# Mutating an antibody Fv against a bacterial YegP family protein

The target is a bacterial YegP family protein: MSAYFKLFKASNGQYFFTLHSSGNHETVLNASETYHTKQGAQNGIDSVKSNAPAASNYTKQTDASGQYRFRLQAQNNKAIGVSEAYTTAQNRDNGITWVMNNAPGATTVDHT

The starting Fv, numbered sequentially along each chain: VH: EVKLLESGPGLVQPSQTLSLTCTVSGFSLTDYEVSWVRQPPGKGLEWIAAIWLFDYEVYNSALKSRLSINRDTSKSQVFLKMNSLQTEDTAIYFCTRDKDIDKMYYWGPGTMVTVSS VL: DIQMTQSPPSLSASLGDKVTITCQASQDIDTFLAWYQQKPGKAPRQLIRYASTLMLGTPSRFSGSGSGRDFSFSISNVASEDIASYYCLQLEEPYTFGAGTKLEIK

Modelled complex:
């Protein structure tokens, strides 16, 4: 099952991205921040691709409502992506594995 | 349980500004886009605006100059403002949740707005 | 913006009939189209997503088909509870609805 990024320009002129599963089009990972330039957002996408394969780059969280999440970190421990919410820890962990395997090869759909 | 509930003024005068609130529960606004759709009496559905991640805003191009949308994710509320109201803006206004496969599946019950002098 | 041309604007059917409603998009939208049922005074109910996928709780006598620009929605064995207005929605922002089809039972 392949994956793709979407690249957006918000009304305030800043850029962000999302990562989707091609099979059901669901959002798996969102950019952790916006970027001042389109190239900056593209660099963020490239950072997701390069950091995704290493399990040590992921952190796991439980939010205030008891939902499970993960974050993908860059080498400076700065988050580059934040997952959707999961109702079980197992599904969150499956989401990590999916990103590890599918993000590096994903293409980008430009919505800017 | 996913719920959306619209609230608004009911009756407003022409030229005034409409302010609507959609209060949501059972999901986080940081994860889902919320759209507004309106329906004039006896007429069809018209999508008007949405807000999502990083306050990304999308508007119906015919209405864009009169609309603003914003939100307070900590209060689970989405706000719609429409300036320069006319009688043609009389409609039921719905909010609906939008993300991925769940594109506009969950709807609020709607709130009637009458624009009349 | 993508325009959706829905026809017919109204339809009169007998119980047990098969009825078909069409929507045409002004450009290729792949399968990114949903069908809604709306009863008076109620919010729309999504019956079909991505042209042909029935939503949970949608009776199997409802169906949808199409891709690209031309889409069809059908009700086989029309029942009295099917009296409603029906709308297509194209699913690429900015969203646009078809004008609607009012179904009546004679």

Every structure and binding outcome here is a computational prediction, not a measurement.

## Heavy-chain D31E

The starting antibody cannot be placed reliably on the target, so heavy-chain Asp31, in CDR-H1, has no known partners. Is predicted binding diminished by D31E?

No, it is enhanced, and this design becomes the template. Glu31 hydrogen-bonds to the backbone of target Ala64, uses its own backbone to bond with target Arg69, and rests against target Asp63 despite their like charges. The extra methylene probably supplies the reach.

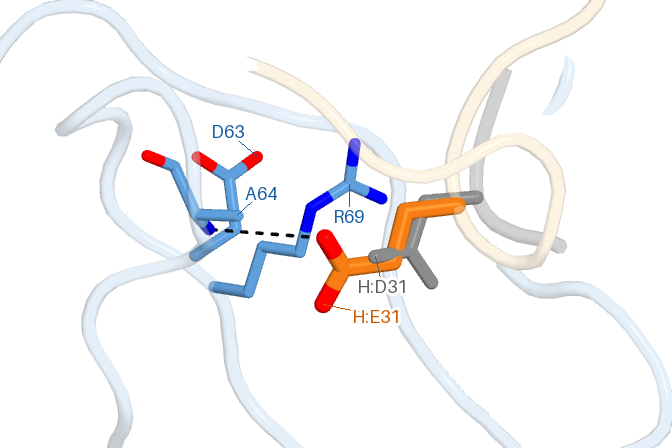
Heavy-chain D31E, with the old side chain (gray) overlaid on the new pose, the new one in orange, and target Asp63, Ala64 and Arg69 in blue. Each close-up shows one of several predicted models, with close polar atoms joined by dashes; the text counts only contacts that most of the models share.

## Heavy-chain D100S + D102Y, light-chain F32R + Y50F

In CDR-H3, Asp100 forms a salt bridge with target Arg69 but lies against Ala85 and the like-charged Glu84, while Asp102 grazes target Gln67 and Thr87. Light-chain Phe32 rests on target His25, and light-chain Tyr50 has no lasting partner. True or false: these mutations would favor modelled binding.

True, and all four enter the template. Heavy-chain Ser100 gives up the salt bridge, and Tyr102 lies on target Thr87. Light-chain Arg32 keeps target His25, and Phe50 meets target Glu26. Shedding negative charge near the target's acids may help, though no mutation can be credited alone.

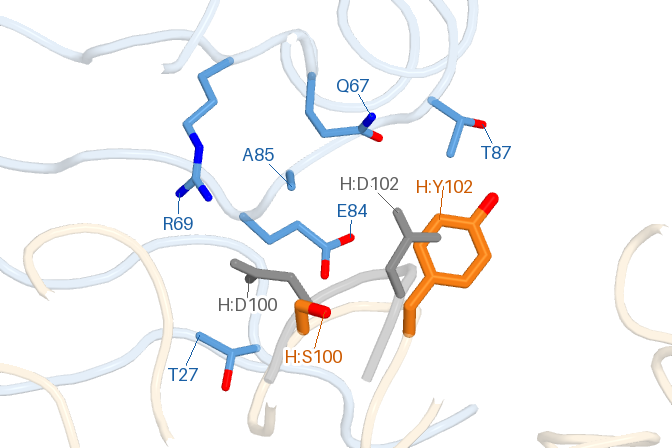
Heavy-chain D100S + D102Y near target Arg69, Glu84, Ala85 and Thr87.

## Heavy-chain E57T + K99N + I101P

These residues only brush the target: Glu57 at Ser11, Lys99 at Thr27, and Ile101 at Glu26, Ala85 and Thr87. How would you characterise the impact on the predicted bound state?

It is destabilised, so the template stands. Heavy-chain Thr57 and Asn99 find no steady partners, Pro101 settles on target Ala85, and heavy-chain Trp52 loses target Phe16. Proline may constrain CDR-H3 unhelpfully.

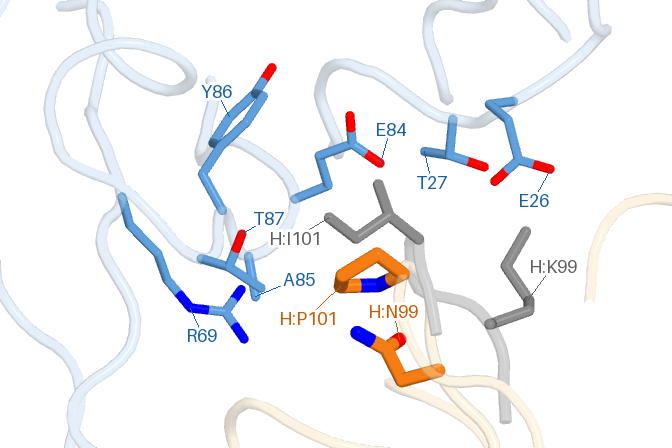
Heavy-chain I101P + K99N near target Thr27, Ala85 and Thr87.

## Heavy-chain E31D + F54H + E57T + Y102E

Glu31 holds the target around Ala64, Glu57 skims Ser11, and Tyr102 rests on Thr87. Phe54, in CDR-H2, covers target Phe16 and the stretch from Ala31 to Thr34. Would these mutations leave predicted binding unaffected?

No, it drops sharply, and no reliable pose remains. Undoing the first gain while making two aromatic contacts more polar plausibly removes too much support.

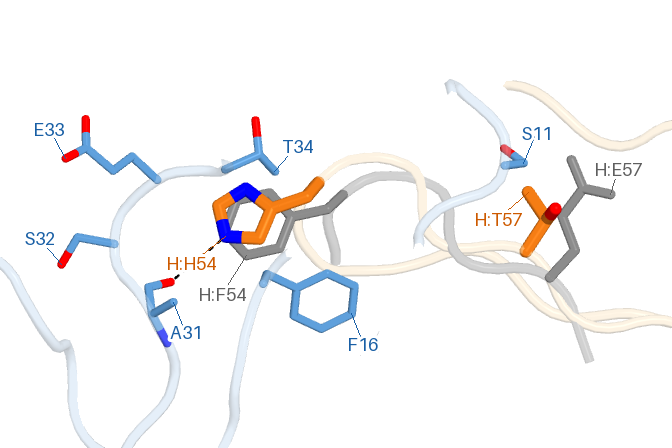
Heavy-chain F54H + E57T near target Ser11, Phe16 and Ala31 to Thr34.

## Heavy-chain I101P

Here Ile101, with its glancing contacts to target Glu26, Ala85 and Thr87, is replaced alone. Is computed binding diminished?

Yes, diminished. Pro101 again meets target Ala85 and heavy-chain Ser100 bonds to target Glu26, but heavy-chain Tyr32 stops packing against target Asp63 and Ser65. Proline alone is therefore costly, perhaps because its rigid backbone shifts neighboring loops.

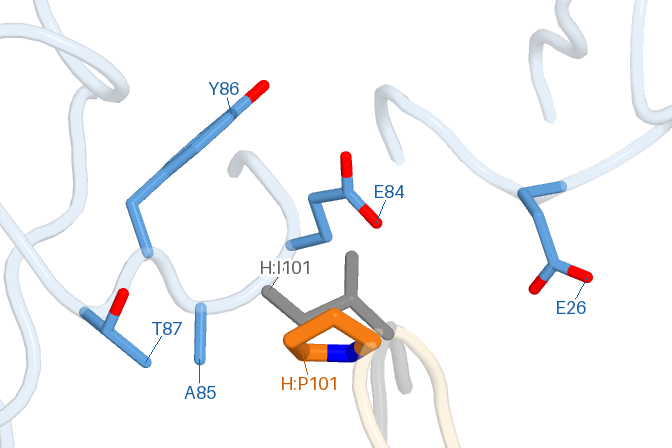
Heavy-chain I101P beside target Glu26, Ala85 and Thr87.

## Heavy-chain Y102E, light-chain R32W + Y95R

Heavy-chain Tyr102 lies on target Thr87 and light-chain Arg32 on target His25, while light-chain Tyr95, in CDR-L3, makes no regular contact. True or false: this design is expected to favor binding.

False; it strongly disfavors it, and the antibody's placement becomes uncertain. Losing the tyrosine ring or crowding target His25 with tryptophan could each contribute.

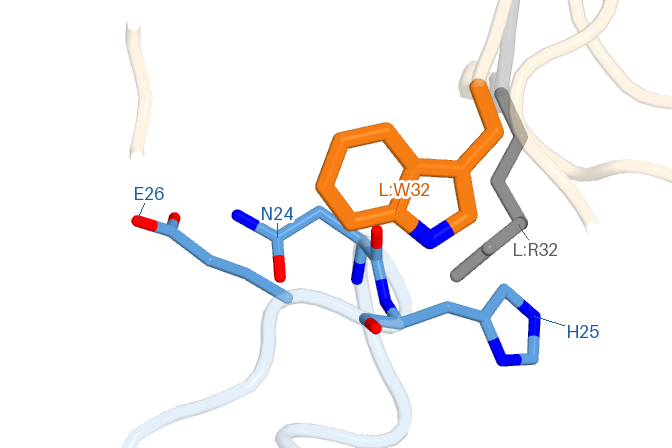
Light-chain R32W near target Asn24, His25 and Glu26.

## Heavy-chain F54G + Y102T, light-chain F50Y

Heavy-chain Phe54 covers the patch around target Phe16, heavy-chain Tyr102 meets target Thr87, and light-chain Phe50 meets target Glu26. What happens to the modelled bound state?

It is greatly destabilised, with no trustworthy pose. Glycine removes the broad packing surface at heavy-chain 54, a likely cause, although the other mutations may share the blame.

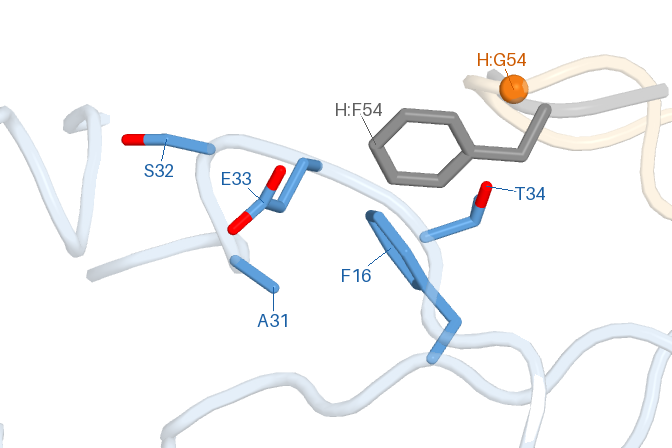
Heavy-chain F54G beside target Phe16 and Ala31 to Thr34.

## Heavy-chain E31I + R97S, light-chain R32Y

Heavy-chain Glu31 bonds to target Ala64 and Arg69, heavy-chain Arg97 bonds to target Ser65, and light-chain Arg32 leans on target His25. Is it true that predicted binding would be unaffected?

No, it falls steeply and the antibody shifts. Heavy-chain Ile31 merely packs against target Arg69, Ser97 loses contact, and heavy-chain Tyr32 releases target Asp63 and Ser65. Light-chain Tyr32 adds target Asn24, but extra packing apparently cannot replace the lost hydrogen bonds.

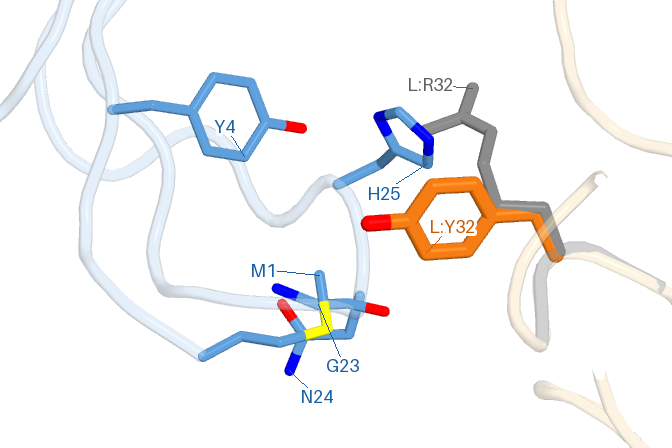
Light-chain R32Y near target Asn24 and His25, with the old binder overlaid on the new pose.

## Light-chain D30G

Asp30, in CDR-L1, hydrogen-bonds to target His25. Is predicted binding diminished in the D30G variant?

No, it is essentially undiminished, and the template keeps Asp30. Glycine makes no steady contact, so this bond seems to be worth little, perhaps because water can replace it.

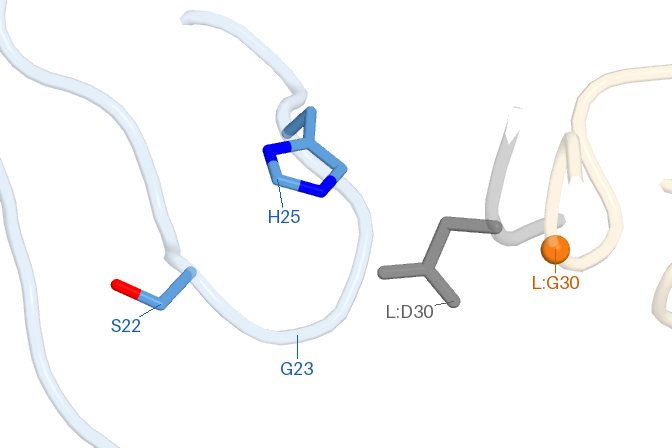
Light-chain D30G near target Gly23 and His25.

## Heavy-chain K99N + Y105D, light-chain Y95K

Heavy-chain Lys99 just reaches target Thr27, and neither tyrosine touches the target consistently. True or false: these mutations would favor computed binding.

True, by a large margin, and all three join the template. Heavy-chain Asn99 packs against target Ala85 and bonds to its backbone. Heavy-chain Ser100 gains a backbone bond to target Thr27, and heavy-chain Tyr32 bonds to target Ser65, although Tyr102 leaves target Thr87.

Heavy-chain Asp105 and light-chain Lys95 make no steady target contact but might reshape CDR-H3. Asn99 found no partner in the earlier proline-containing design, so its contribution seems to depend on context.

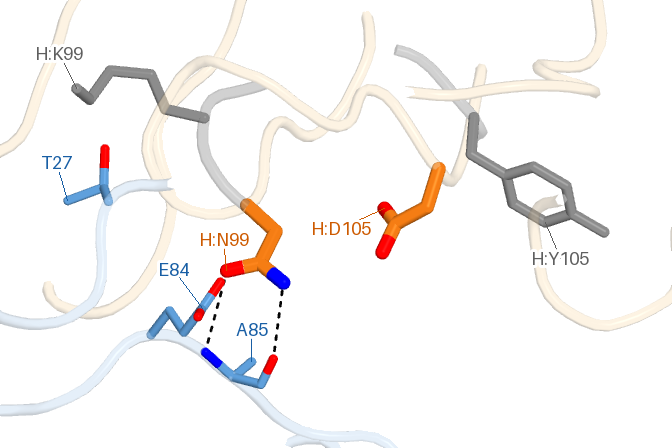
Heavy-chain K99N + Y105D, with target Thr27, Glu84 and Ala85.

## Heavy-chain R97P

Arg97, at the base of CDR-H3, hydrogen-bonds to target Ser65. How would you characterise the effect of proline on the predicted bound state?

It is severely destabilised. Pro97 has no partner, heavy-chain Asn99 loses target Ala85, and Ser100 loses its backbone bond to target Thr27. The spread of these losses suggests a distorted loop as well as a missing bond.

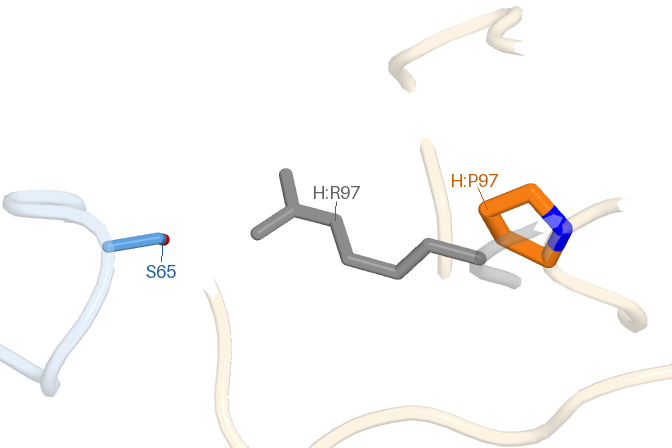
Heavy-chain R97P near target Ser65.

## Heavy-chain D55R + Y56T, light-chain F50Y

In CDR-H2, Asp55 grazes target Ser11, and Tyr56 lies against target Phe8, Lys9 and Phe16. Light-chain Phe50 now spans target Asn24, His25 and Glu26. Would modelled binding be unaffected?

No, it drops heavily, leaving no dependable pose. Threonine probably cannot cover the target's two phenylalanines. The light-chain tyrosine is a weaker suspect, since an earlier template docked with it.

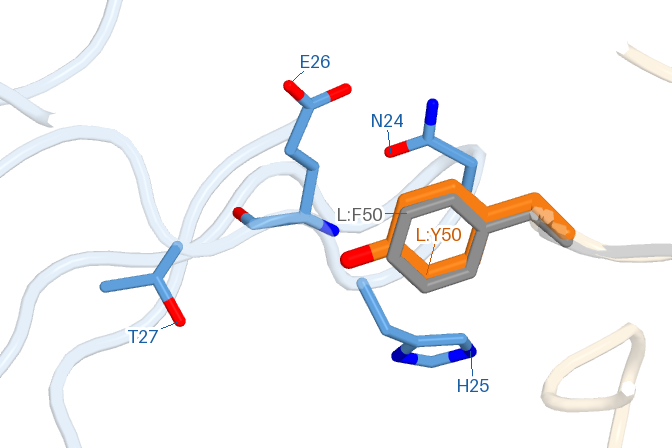
Light-chain F50Y overlaid on the template's pose, near target Asn24, His25 and Glu26.

## Heavy-chain G26A + L53D + S100R

Gly26 brushes target Ala64 and Ser65, and Leu53 brushes target Asn30. Ser100 nestles against target Thr27 and bonds to both it and Asn30. Is predicted binding diminished?

Yes, greatly. Ala26 changes no contacts, and Asp53 gains a bond to target Asn30. Arg100, however, trades serine's bonds for packing on target Glu84, and heavy-chain Asn99 stops packing on target Ala85. Arginine may be too bulky here, even with an acid nearby.

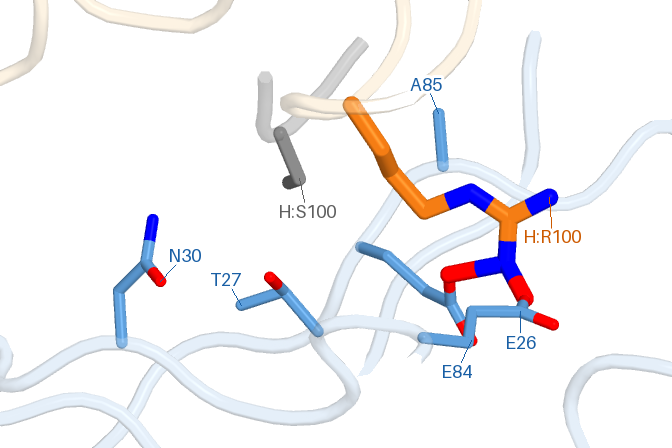
Heavy-chain S100R among target Thr27, Asn30, Glu84 and Ala85.

## Heavy-chain G26A + F54Y, light-chain F50M

Heavy-chain Gly26 skims target Ala64 and Ser65, and Phe54 covers target Phe16 and Ala31 to Thr34. Light-chain Phe50 lies along target Asn24 to Glu26. True or false: this design is expected to favor binding.

False; it disfavors it. Heavy-chain Tyr54 bonds to the target backbone from Ala31 to Glu33, light-chain Met50 keeps the same partners, and light-chain Arg49 forms a salt bridge with target Glu26. Yet heavy-chain Trp52 loses target Phe16, and Ser100 loses both bonds. Accommodating the hydroxyl may displace more valuable contacts, though its effect is not isolated.

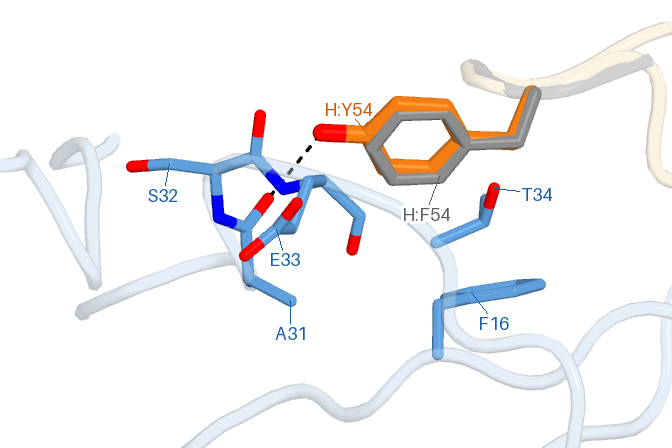
Heavy-chain F54Y against target Phe16 and Ala31 to Thr34.

## Heavy-chain Y56K + S100R, light-chain L56D

Heavy-chain Tyr56 rests on target Phe8, Lys9 and Phe16, Ser100 bonds to target Thr27 and Asn30, and light-chain Leu56 touches target Thr87. How does the computed bound state respond?

It is strongly destabilised, and the pose can no longer be trusted. All three mutations put charges at uncharged contact positions, where burying them is probably costly.

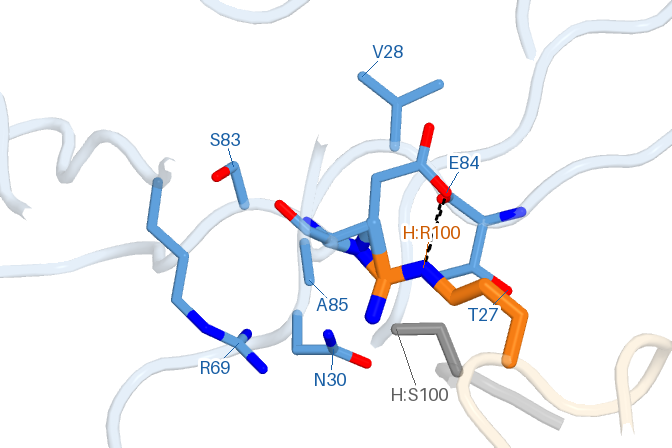
Heavy-chain S100R near target Thr27, Asn30 and Glu84.

## Heavy-chain F27K + E57H + S100A

Phe27 grazes target Ala64 and Ser65, Glu57 grazes target Ser11, and Ser100 holds target Thr27 and Asn30. Would these mutations leave predicted binding unaffected?

No, it falls markedly and the pose moves. Lys27 and Ala100 hardly reach the target, while His57 packs on target Ser11. Heavy-chain Glu31 exchanges its bond to target Ala64 for a salt bridge with Arg69. Serine's hydroxyl may matter beyond its small size, and Phe27 may normally brace CDR-H1.

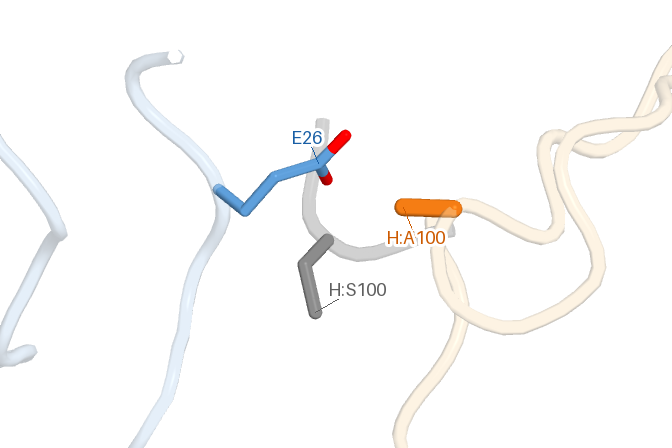
Heavy-chain S100A near target Glu26, with the old binder overlaid on the new pose.

## What the predictions favor against this target

The best design combines heavy-chain D31E + K99N + D100S + D102Y + Y105D with light-chain F32R + Y50F + Y95K. Its predicted binding far exceeds that of the start, and its interface is modelled with confidence.

Its sequence is: VH: EVKLLESGPGLVQPSQTLSLTCTVSGFSLTEYEVSWVRQPPGKGLEWIAAIWLFDYEVYNSALKSRLSINRDTSKSQVFLKMNSLQTEDTAIYFCTRDNSIYKMDYWGPGTMVTVSS VL: DIQMTQSPPSLSASLGDKVTITCQASQDIDTRLAWYQQKPGKAPRQLIRFASTLMLGTPSRFSGSGSGRDFSFSISNVASEDIASYYCLQLEEPKTFGAGTKLEIK

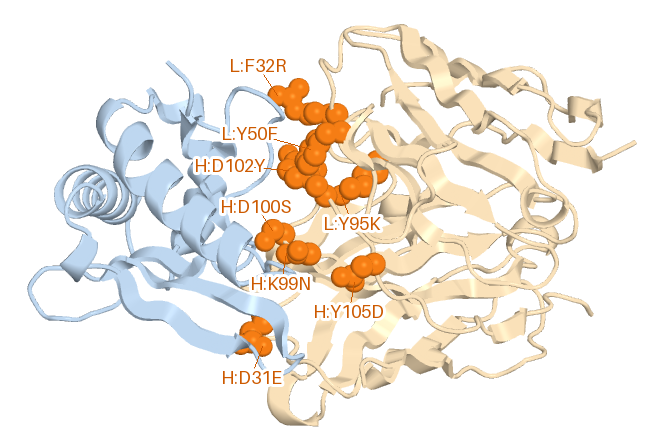
The final complex, with the target pale blue, the binder pale orange and the mutated side chains as orange spheres.

The predictions favor aromatic heavy-chain Trp52, Phe54 and Tyr56 over the patch around target Phe8 and Phe16. Beside target Asp63 to Arg69, they favor the hydrogen bonds of heavy-chain Glu31, Tyr32 and Arg97.

Further along CDR-H3, compact polar side chains are preferred: Asn99 for target Ala85, and Ser100 for target Thr27 and Asn30. Heavy-chain Tyr102 packs on target His20, and Lys103 pairs with target Glu26 and Glu84. Light-chain Arg32 and Phe50 cover the target loop around His25, and light-chain Leu56 meets target Thr87, while light-chain Asp30 appears dispensable.

The predictions argue against proline at heavy-chain 97 or 101, each tested alone. With less certainty, because the mutations came in groups, they disfavor shrinking or charging the contact aromatics and replacing heavy-chain Ser100. New hydrogen bonds and salt bridges seem to bring little when they come at the expense of these anchors.